The target is a mycothiol-dependent enzyme of the maleylpyruvate isomerase family, from Actinomycetes.

Target sequence: MKFPNEDDLRRERTRFMTMIESLTDDEFENGTTLCDGWTPRDVLAHIVGTDKLSNYLKPSGMTISRGNAAMVRGSHELSRAELTAQGWAAAEKPSIDGRMMAWLYAGDCAMHHQDVLRGLGKPHDVPAESAAAIFREGKAWRYLNAKPMRNRVIPTTPGGEPWGRGPEVRGTTEALALWMAGRRGLESELEFR

Starting minibinder: DKEIRELAKAFRKFLKENGHEEEGFSPFNIILFIREVIKKYGKNSKYAKKILKGLKKFRKYII

A model of the two together, with the target as the first chain:
């Protein structure tokens, strides 16, 4: 059975894993990301962990916060090679859970790709299709958290569209999406009118 | 859209009741929410079908 956006998920996870392979050990183990307190290793552990519900199905009462923290902690018992092998497995053969929600998981991965590159101060240009996935995640983040847009965002690059109400904010599609999803430090890339 | 608003309201209530409000939205939290709806009400219930319909409409809205 094929789900919408499955190929997008494989593409974005492959892009993410290719970037992970390019990092030095110091960057991978000790670098910062836009996810406070997470290294690139921790971001990868999150992606691997959320690929399957069974990674979180422990004694009854386990919350997502506890499951995610346990996956991040458990990742430090793995070598970089072992953890990246799990990442490649998720990229090449996403679980049924990932495939069912690929239309959002692709954006989650693409946004975390930005979190890592930006946290390390590396070039972070994105293809239009990756930016589109990130923008979907930003819209979903605002809508499902019931945090109404107080601005109308106007993407200056492909992948997004004008969205929201209020004073205009202009920027690249991915910068707007990261800002919509609560990441800090994006304001220098945005034009507030 | 009314159906999408009802989905979002139910999802936020789920997050709050399960201690996930600080984490908020993630694709994984949606999967957990859907599973709980199916477990509590049954896959073929009117309520579960309404929630799944809302999710399908939400996807079209976001795409």

Structures and outcomes alike are computed, not measured, so every verdict on binding is a prediction from a modeled interface.

## Candidate 1: Arg12Tyr

Arg12, in the binder's first helix, rests against target Ala146. With tyrosine there, predicted affinity falls, and the starting sequence remains the working design. The variant has no reliable placement on the target, so contacts cannot explain the loss.

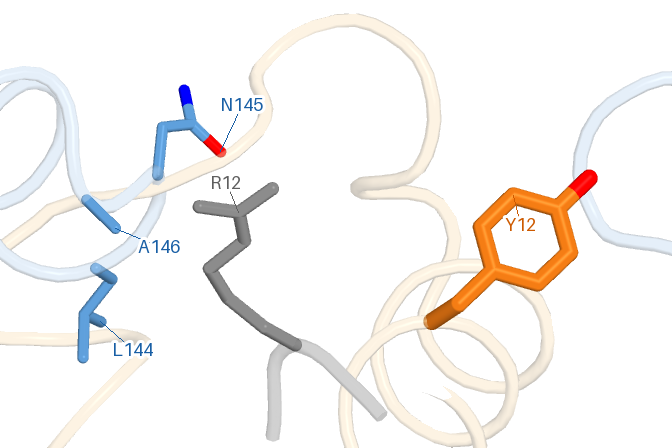
Arg12Tyr overlaid on the earlier pose, with the old side chain gray, the new one orange, and target Leu144, Asn145 and Ala146 blue. The close-ups each come from a single predicted structure, whose polar contacts are dashed; some don't hold up in repeat predictions, and the text doesn't count them.

## Candidate 2: Phe25Glu

Binder loop residue Phe25 lies among target Leu104, Glu137, Ala140, Trp141 and Leu144, and its backbone hydrogen-bonds to Asn145. Glutamate leaves predicted binding about the same and is not kept. It retains the backbone bond but loses the ring's packing, and the contacts do not explain why this costs so little.

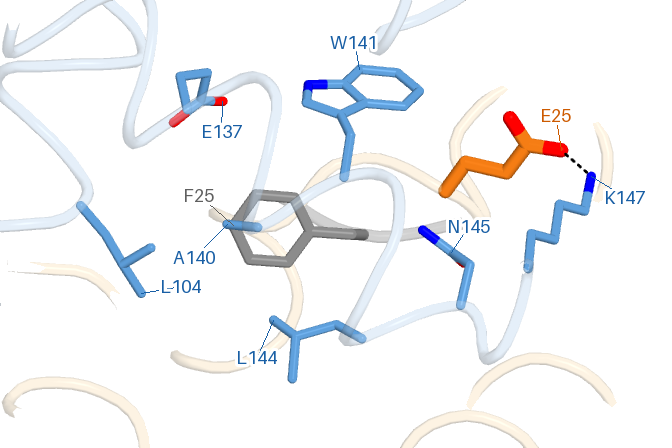
Phe25Glu among target Leu104, Trp141, Leu144 and Asn145.

## Candidate 3: Phe28Ala

In the binder's second helix, Phe28 contacts target Thr50, Leu53 and Tyr56. The alanine variant outperforms in silico and becomes the working design. Ala28 touches target Thr50, Leu53 and Ile64, while binder Leu32 gains target Leu57. A smaller side chain may let the helix settle more comfortably.

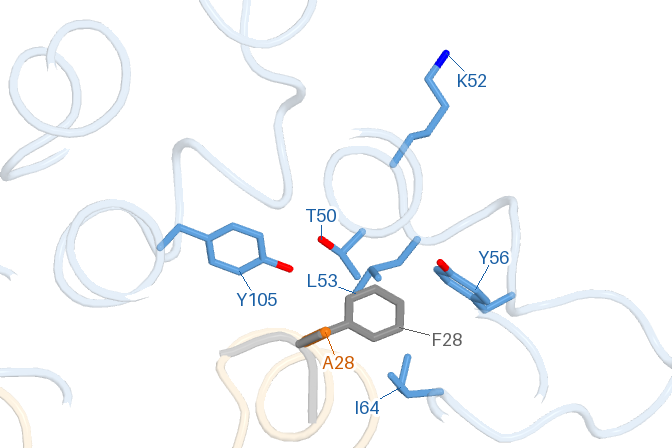
Phe28Ala beside target Thr50, Leu53, Tyr56 and Ile64.

## Candidate 4: Gly24Tyr/Pro27Leu

Binder loop residue Gly24 grazes target Asn145, and Pro27, early in the second helix, sits against target Leu104, Tyr105, Asp108 and Glu137. The pair is predicted to bind far worse and is dropped. No dependable bound structure emerges. Glycine and proline may both shape the turn into the helix, but their effects cannot be separated here.

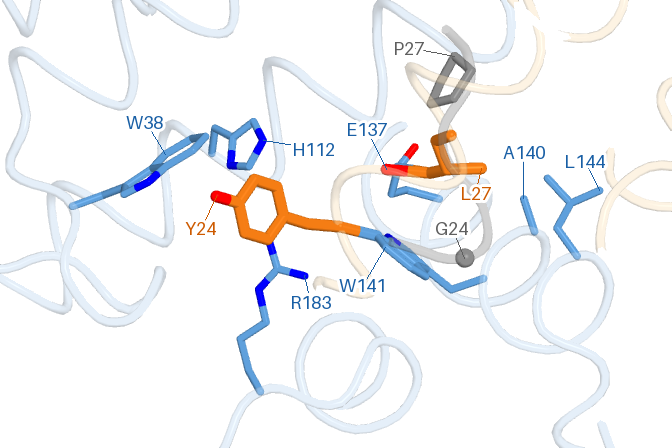
Gly24Tyr/Pro27Leu with target Glu137, Ala140, Trp141 and Leu144.

## Candidate 5: Pro27Phe/Arg59Ala

Binder Pro27, on the patch around target Leu104, changes along with third-helix Arg59, which contacts target Pro4 and Trp103 and hydrogen-bonds to Asn5. Predicted affinity falls sharply, and neither substitution is kept. The binder's placement is uncertain; crowding at position 27, the missing arginine or both could be responsible.

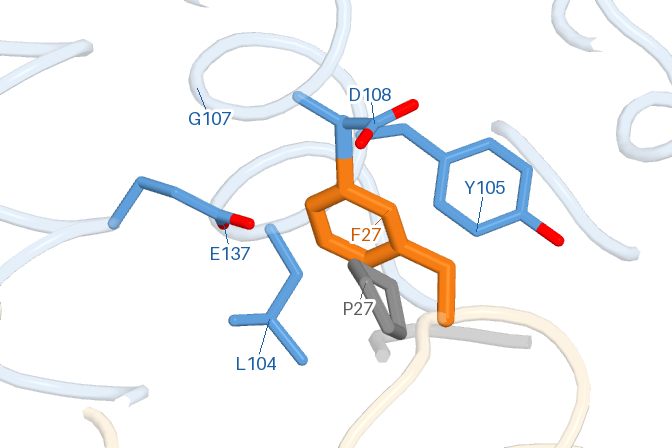
Pro27Phe near target Leu104, Tyr105, Asp108 and Glu137.

## Candidate 6: Pro27Trp

Tryptophan alone replaces the binder proline facing target Leu104, Tyr105, Asp108 and Glu137. This candidate underperforms in silico and is set aside. It yields no trustworthy contacts, but shows that a change at position 27 can do harm by itself, perhaps through excess bulk.

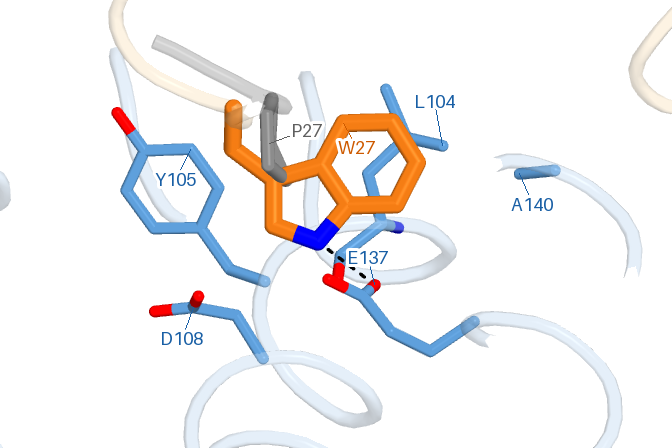
Pro27Trp near target Leu104, Tyr105, Asp108 and Glu137.

## Candidate 7: Asn18Ser

Asn18, late in the binder's first helix, only brushes target Thr63. Serine makes no appreciable difference to predicted binding, so asparagine stays. The new contact is equally faint, suggesting a peripheral position.

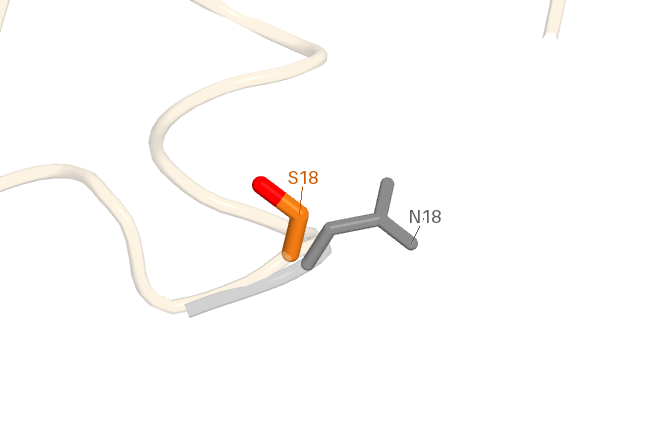
Asn18Ser, with no target residue close enough to draw.

## Candidate 8: Asn18Tyr

The same binder asparagine, at the edge of target Thr63, becomes a much larger tyrosine. Predicted affinity holds steady, and the working design stands. The ring also just skims Thr63, so extra size apparently finds nothing to grip.

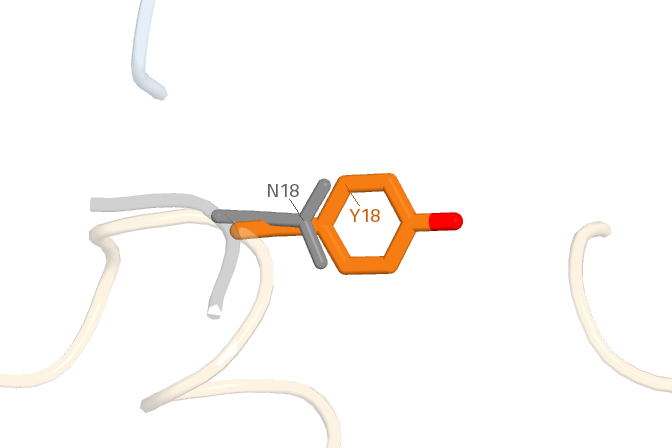
Asn18Tyr, with no target residue within drawing range.

## Candidate 9: Ile4Phe

Ile4, in the binder's first helix, leans on target Tyr143. Phenylalanine performs about equally in silico and is not adopted. It also reaches target Leu144, but binder Phe25 loses its backbone bond to target Asn145, so gains and losses may cancel.

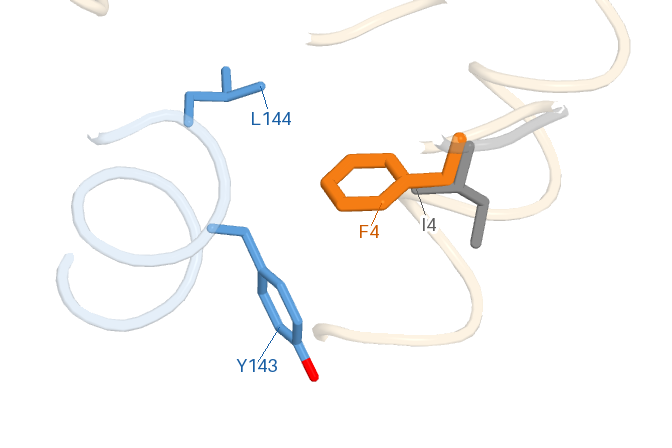
Ile4Phe beside target Tyr143 and Leu144.

## Candidate 10: Glu23Asp

Binder loop residue Glu23 lies against target Ile64 and Ser65 and hydrogen-bonds to the latter's backbone. Shortening it to aspartate leaves predicted binding level, and glutamate stays. Asp23 gives up the packing but still hydrogen-bonds to Ser65, which may be enough here.

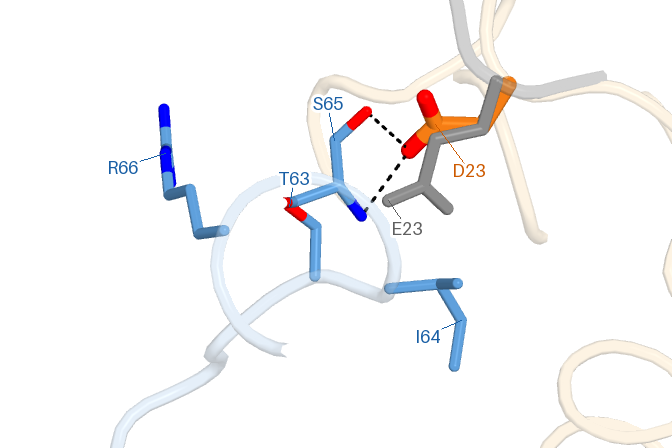
Glu23Asp alongside target Thr63, Ile64, Ser65 and Arg66.

## Candidate 11: Pro27Arg

Arginine brings a positive charge to where binder Pro27 meets target Leu104, Tyr105 and the acidic Asp108 and Glu137. It is predicted to diminish binding greatly, and proline is retained. No convincing pose is found. Since charged and aromatic replacements both suffer, proline's compactness or backbone constraint probably matters more than charge pairing.

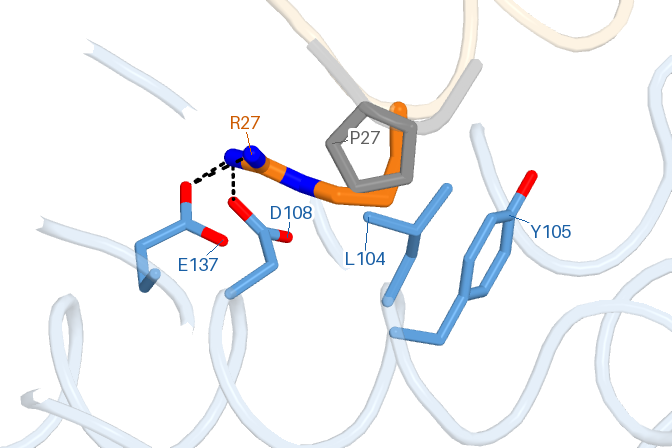
Pro27Arg near target Leu104, Tyr105, Asp108 and Glu137.

## Candidate 12: Leu7Phe/Ile31Leu

Leu7, in the binder's first helix, has no consistent target contact, while second-helix Ile31 touches target Leu53, Asp97, Met101 and Tyr105. Predicted affinity rises, and both substitutions enter the working design. Phe7 lightly touches target Leu144, Leu31 keeps the old partners except Tyr105, and binder Arg12 gains a hydrogen bond to the Leu144 backbone. Either substitution could be improving the hydrophobic fit.

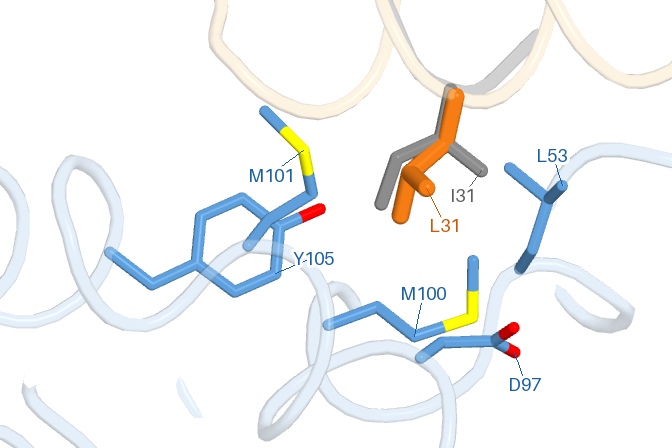
Ile31Leu among target Leu53, Asp97, Met101 and Tyr105.

## Candidate 13: Ile30Leu

Ile30, in the binder's second helix, presses on target Met101. Leucine is predicted to boost binding and is carried forward. It has the same partner, and the backbone bond from binder Phe25 to target Asn145 returns. Leucine branches farther from the backbone, which may suit the helix while preserving the nonpolar contact.

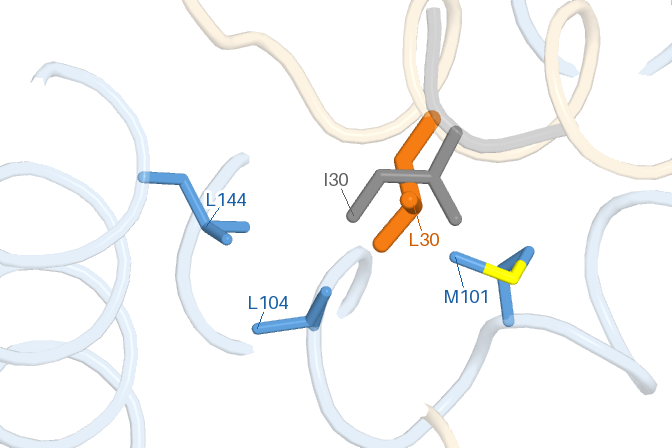
Ile30Leu beside target Met101, Leu104 and Leu144.

## Candidate 14: Leu30Trp

The binder's new Leu30, against target Met101, is enlarged to tryptophan. The variant is predicted to bind far worse, so leucine stays. Trp30 adds target Trp103, Leu104, Trp141 and Leu144, but binder Phe25 loses target Leu104 and Ala140, and binder Arg12 loses target Ala146. The large ring seems to wedge into the interface at its neighbors' expense.

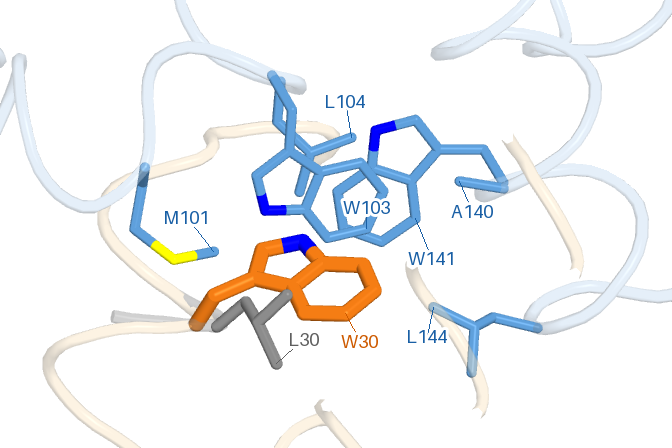
Leu30Trp among target Met101, Trp103, Leu104, Trp141 and Leu144.

## Candidate 15: Arg35Ala

Arg35, in the binder's second helix, contacts target Leu53 and forms a salt bridge with Asp97. Alanine is roughly neutral in silico and is not kept. The bridge disappears and Leu53 is only grazed, while binder His20 gains a hydrogen bond to the backbone of target Ile64. The charge pair appears dispensable.

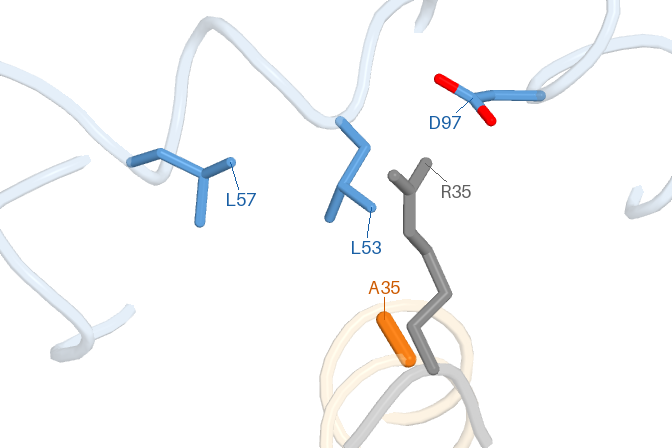
Arg35Ala near target Leu53, Leu57 and Asp97.

## Candidate 16: Leu31Ile/Arg59His

Binder Leu31, touching target Leu53, Asp97 and Met101, reverts to isoleucine, while binder Arg59, on target Pro4 and Trp103, becomes histidine. The pair underperforms the working design in silico and is dropped. Ile31 regains target Tyr105 and His59 keeps arginine's partners, but binder Leu55 loses target Trp103. The result fits a preference for leucine at 31, though histidine could equally be the cause.

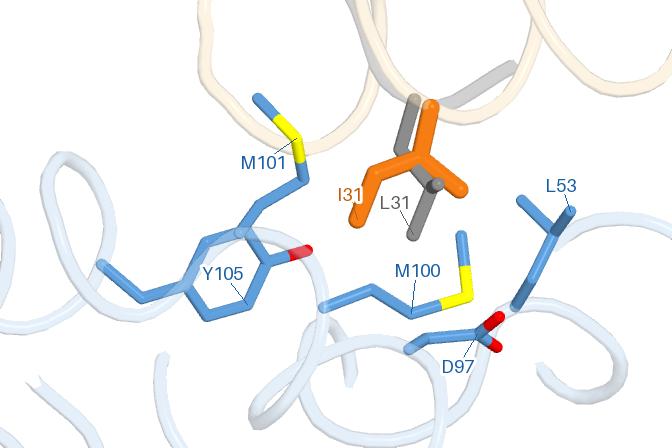
Leu31Ile among target Leu53, Asp97, Met101 and Tyr105.

## Candidate 17: Arg59Gln/Ile62Val

In the binder's third helix, Arg59 meets target Pro4 and Trp103, and Ile62 meets target Arg136 and Lys139, bonding to the lysine through its backbone. Predicted affinity is essentially unchanged, and neither substitution is adopted. Gln59 keeps only Trp103, while Val62 touches Trp103 and Arg136 and preserves the backbone bond. Added packing around the target tryptophan may offset the losses.

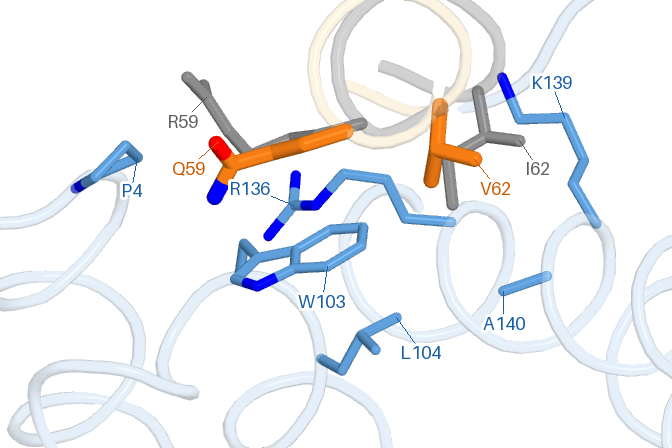
Arg59Gln/Ile62Val with target Pro4, Trp103, Arg136 and Lys139.

## Candidate 18: Arg35Lys/Ile63Ser

Binder Arg35 pairs with target Asp97 and lies on Leu53, while the binder's terminal Ile63 rests on target Arg136. Together the substitutions are predicted to bind better, and both are kept. Lys35 preserves the packing and salt bridge, Ser63 only skims target Arg136 and Lys139, and binder Ala28 picks up target Ile64. A small polar terminus may suit this charged edge, or lysine may fit better; neither is tested alone.

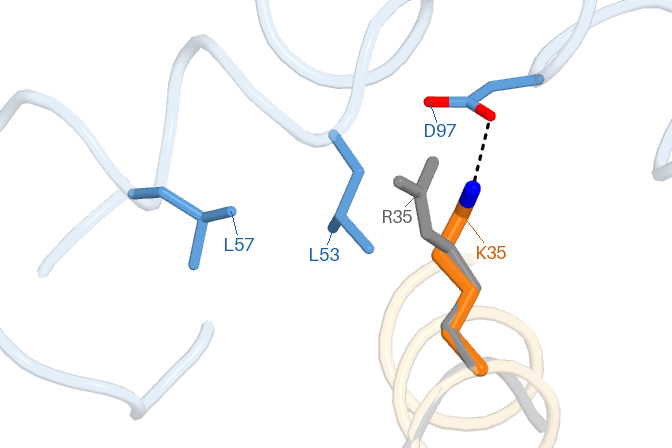
Arg35Lys near target Leu53, Leu57 and Asp97.

## The resulting design

Candidate 18 is the best overall. It carries Leu7Phe/Phe28Ala/Ile30Leu/Ile31Leu/Arg35Lys/Ile63Ser and is predicted to bind far better than the start, with a confidently modeled interface.

Final sequence: DKEIREFAKAFRKFLKENGHEEEGFSPANLLLFIKEVIKKYGKNSKYAKKILKGLKKFRKYIS

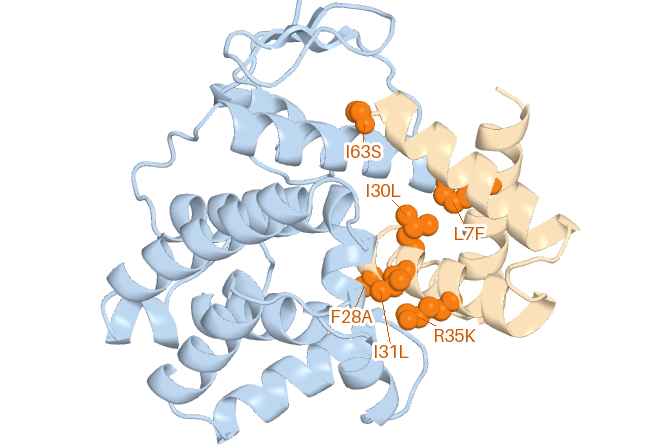
The whole final complex, with the target pale blue, the binder pale orange and side chains that differ from the start as orange spheres.

## What this target wants

The predictions favor a second helix with compact or medium nonpolar side chains. On the binder, that means proline at 27 against target Leu104 and Tyr105, alanine at 28 near target Ile64, and leucine at 30 on target Met101, each supported by single substitutions. Binder Leu31 on target Leu53 and Met101, Lys35 opposite target Asp97, and binder Phe7 and Ser63 are favored only as members of pairs.

Around this center, the modeled binder covers target Tyr143 and Leu144 with Ile4, Phe7, Phe11, Phe58 and Tyr61, and target Trp103 with Leu55, Phe58, Arg59 and Ile62. Several of these binder positions are untested. Binder Arg12, which hydrogen-bonds to the target backbone at Tyr143 and Leu144, is preferred over tyrosine. Binder positions 4, 18, 23 and 25 tolerate the substitutions tried, and position 35 tolerates losing its salt bridge.

Above all, the predictions disfavor replacing binder Pro27 with something larger or placing bulky aromatics at 28 or 30. Along this helix, a close fit appears to count for more than reaching additional target residues.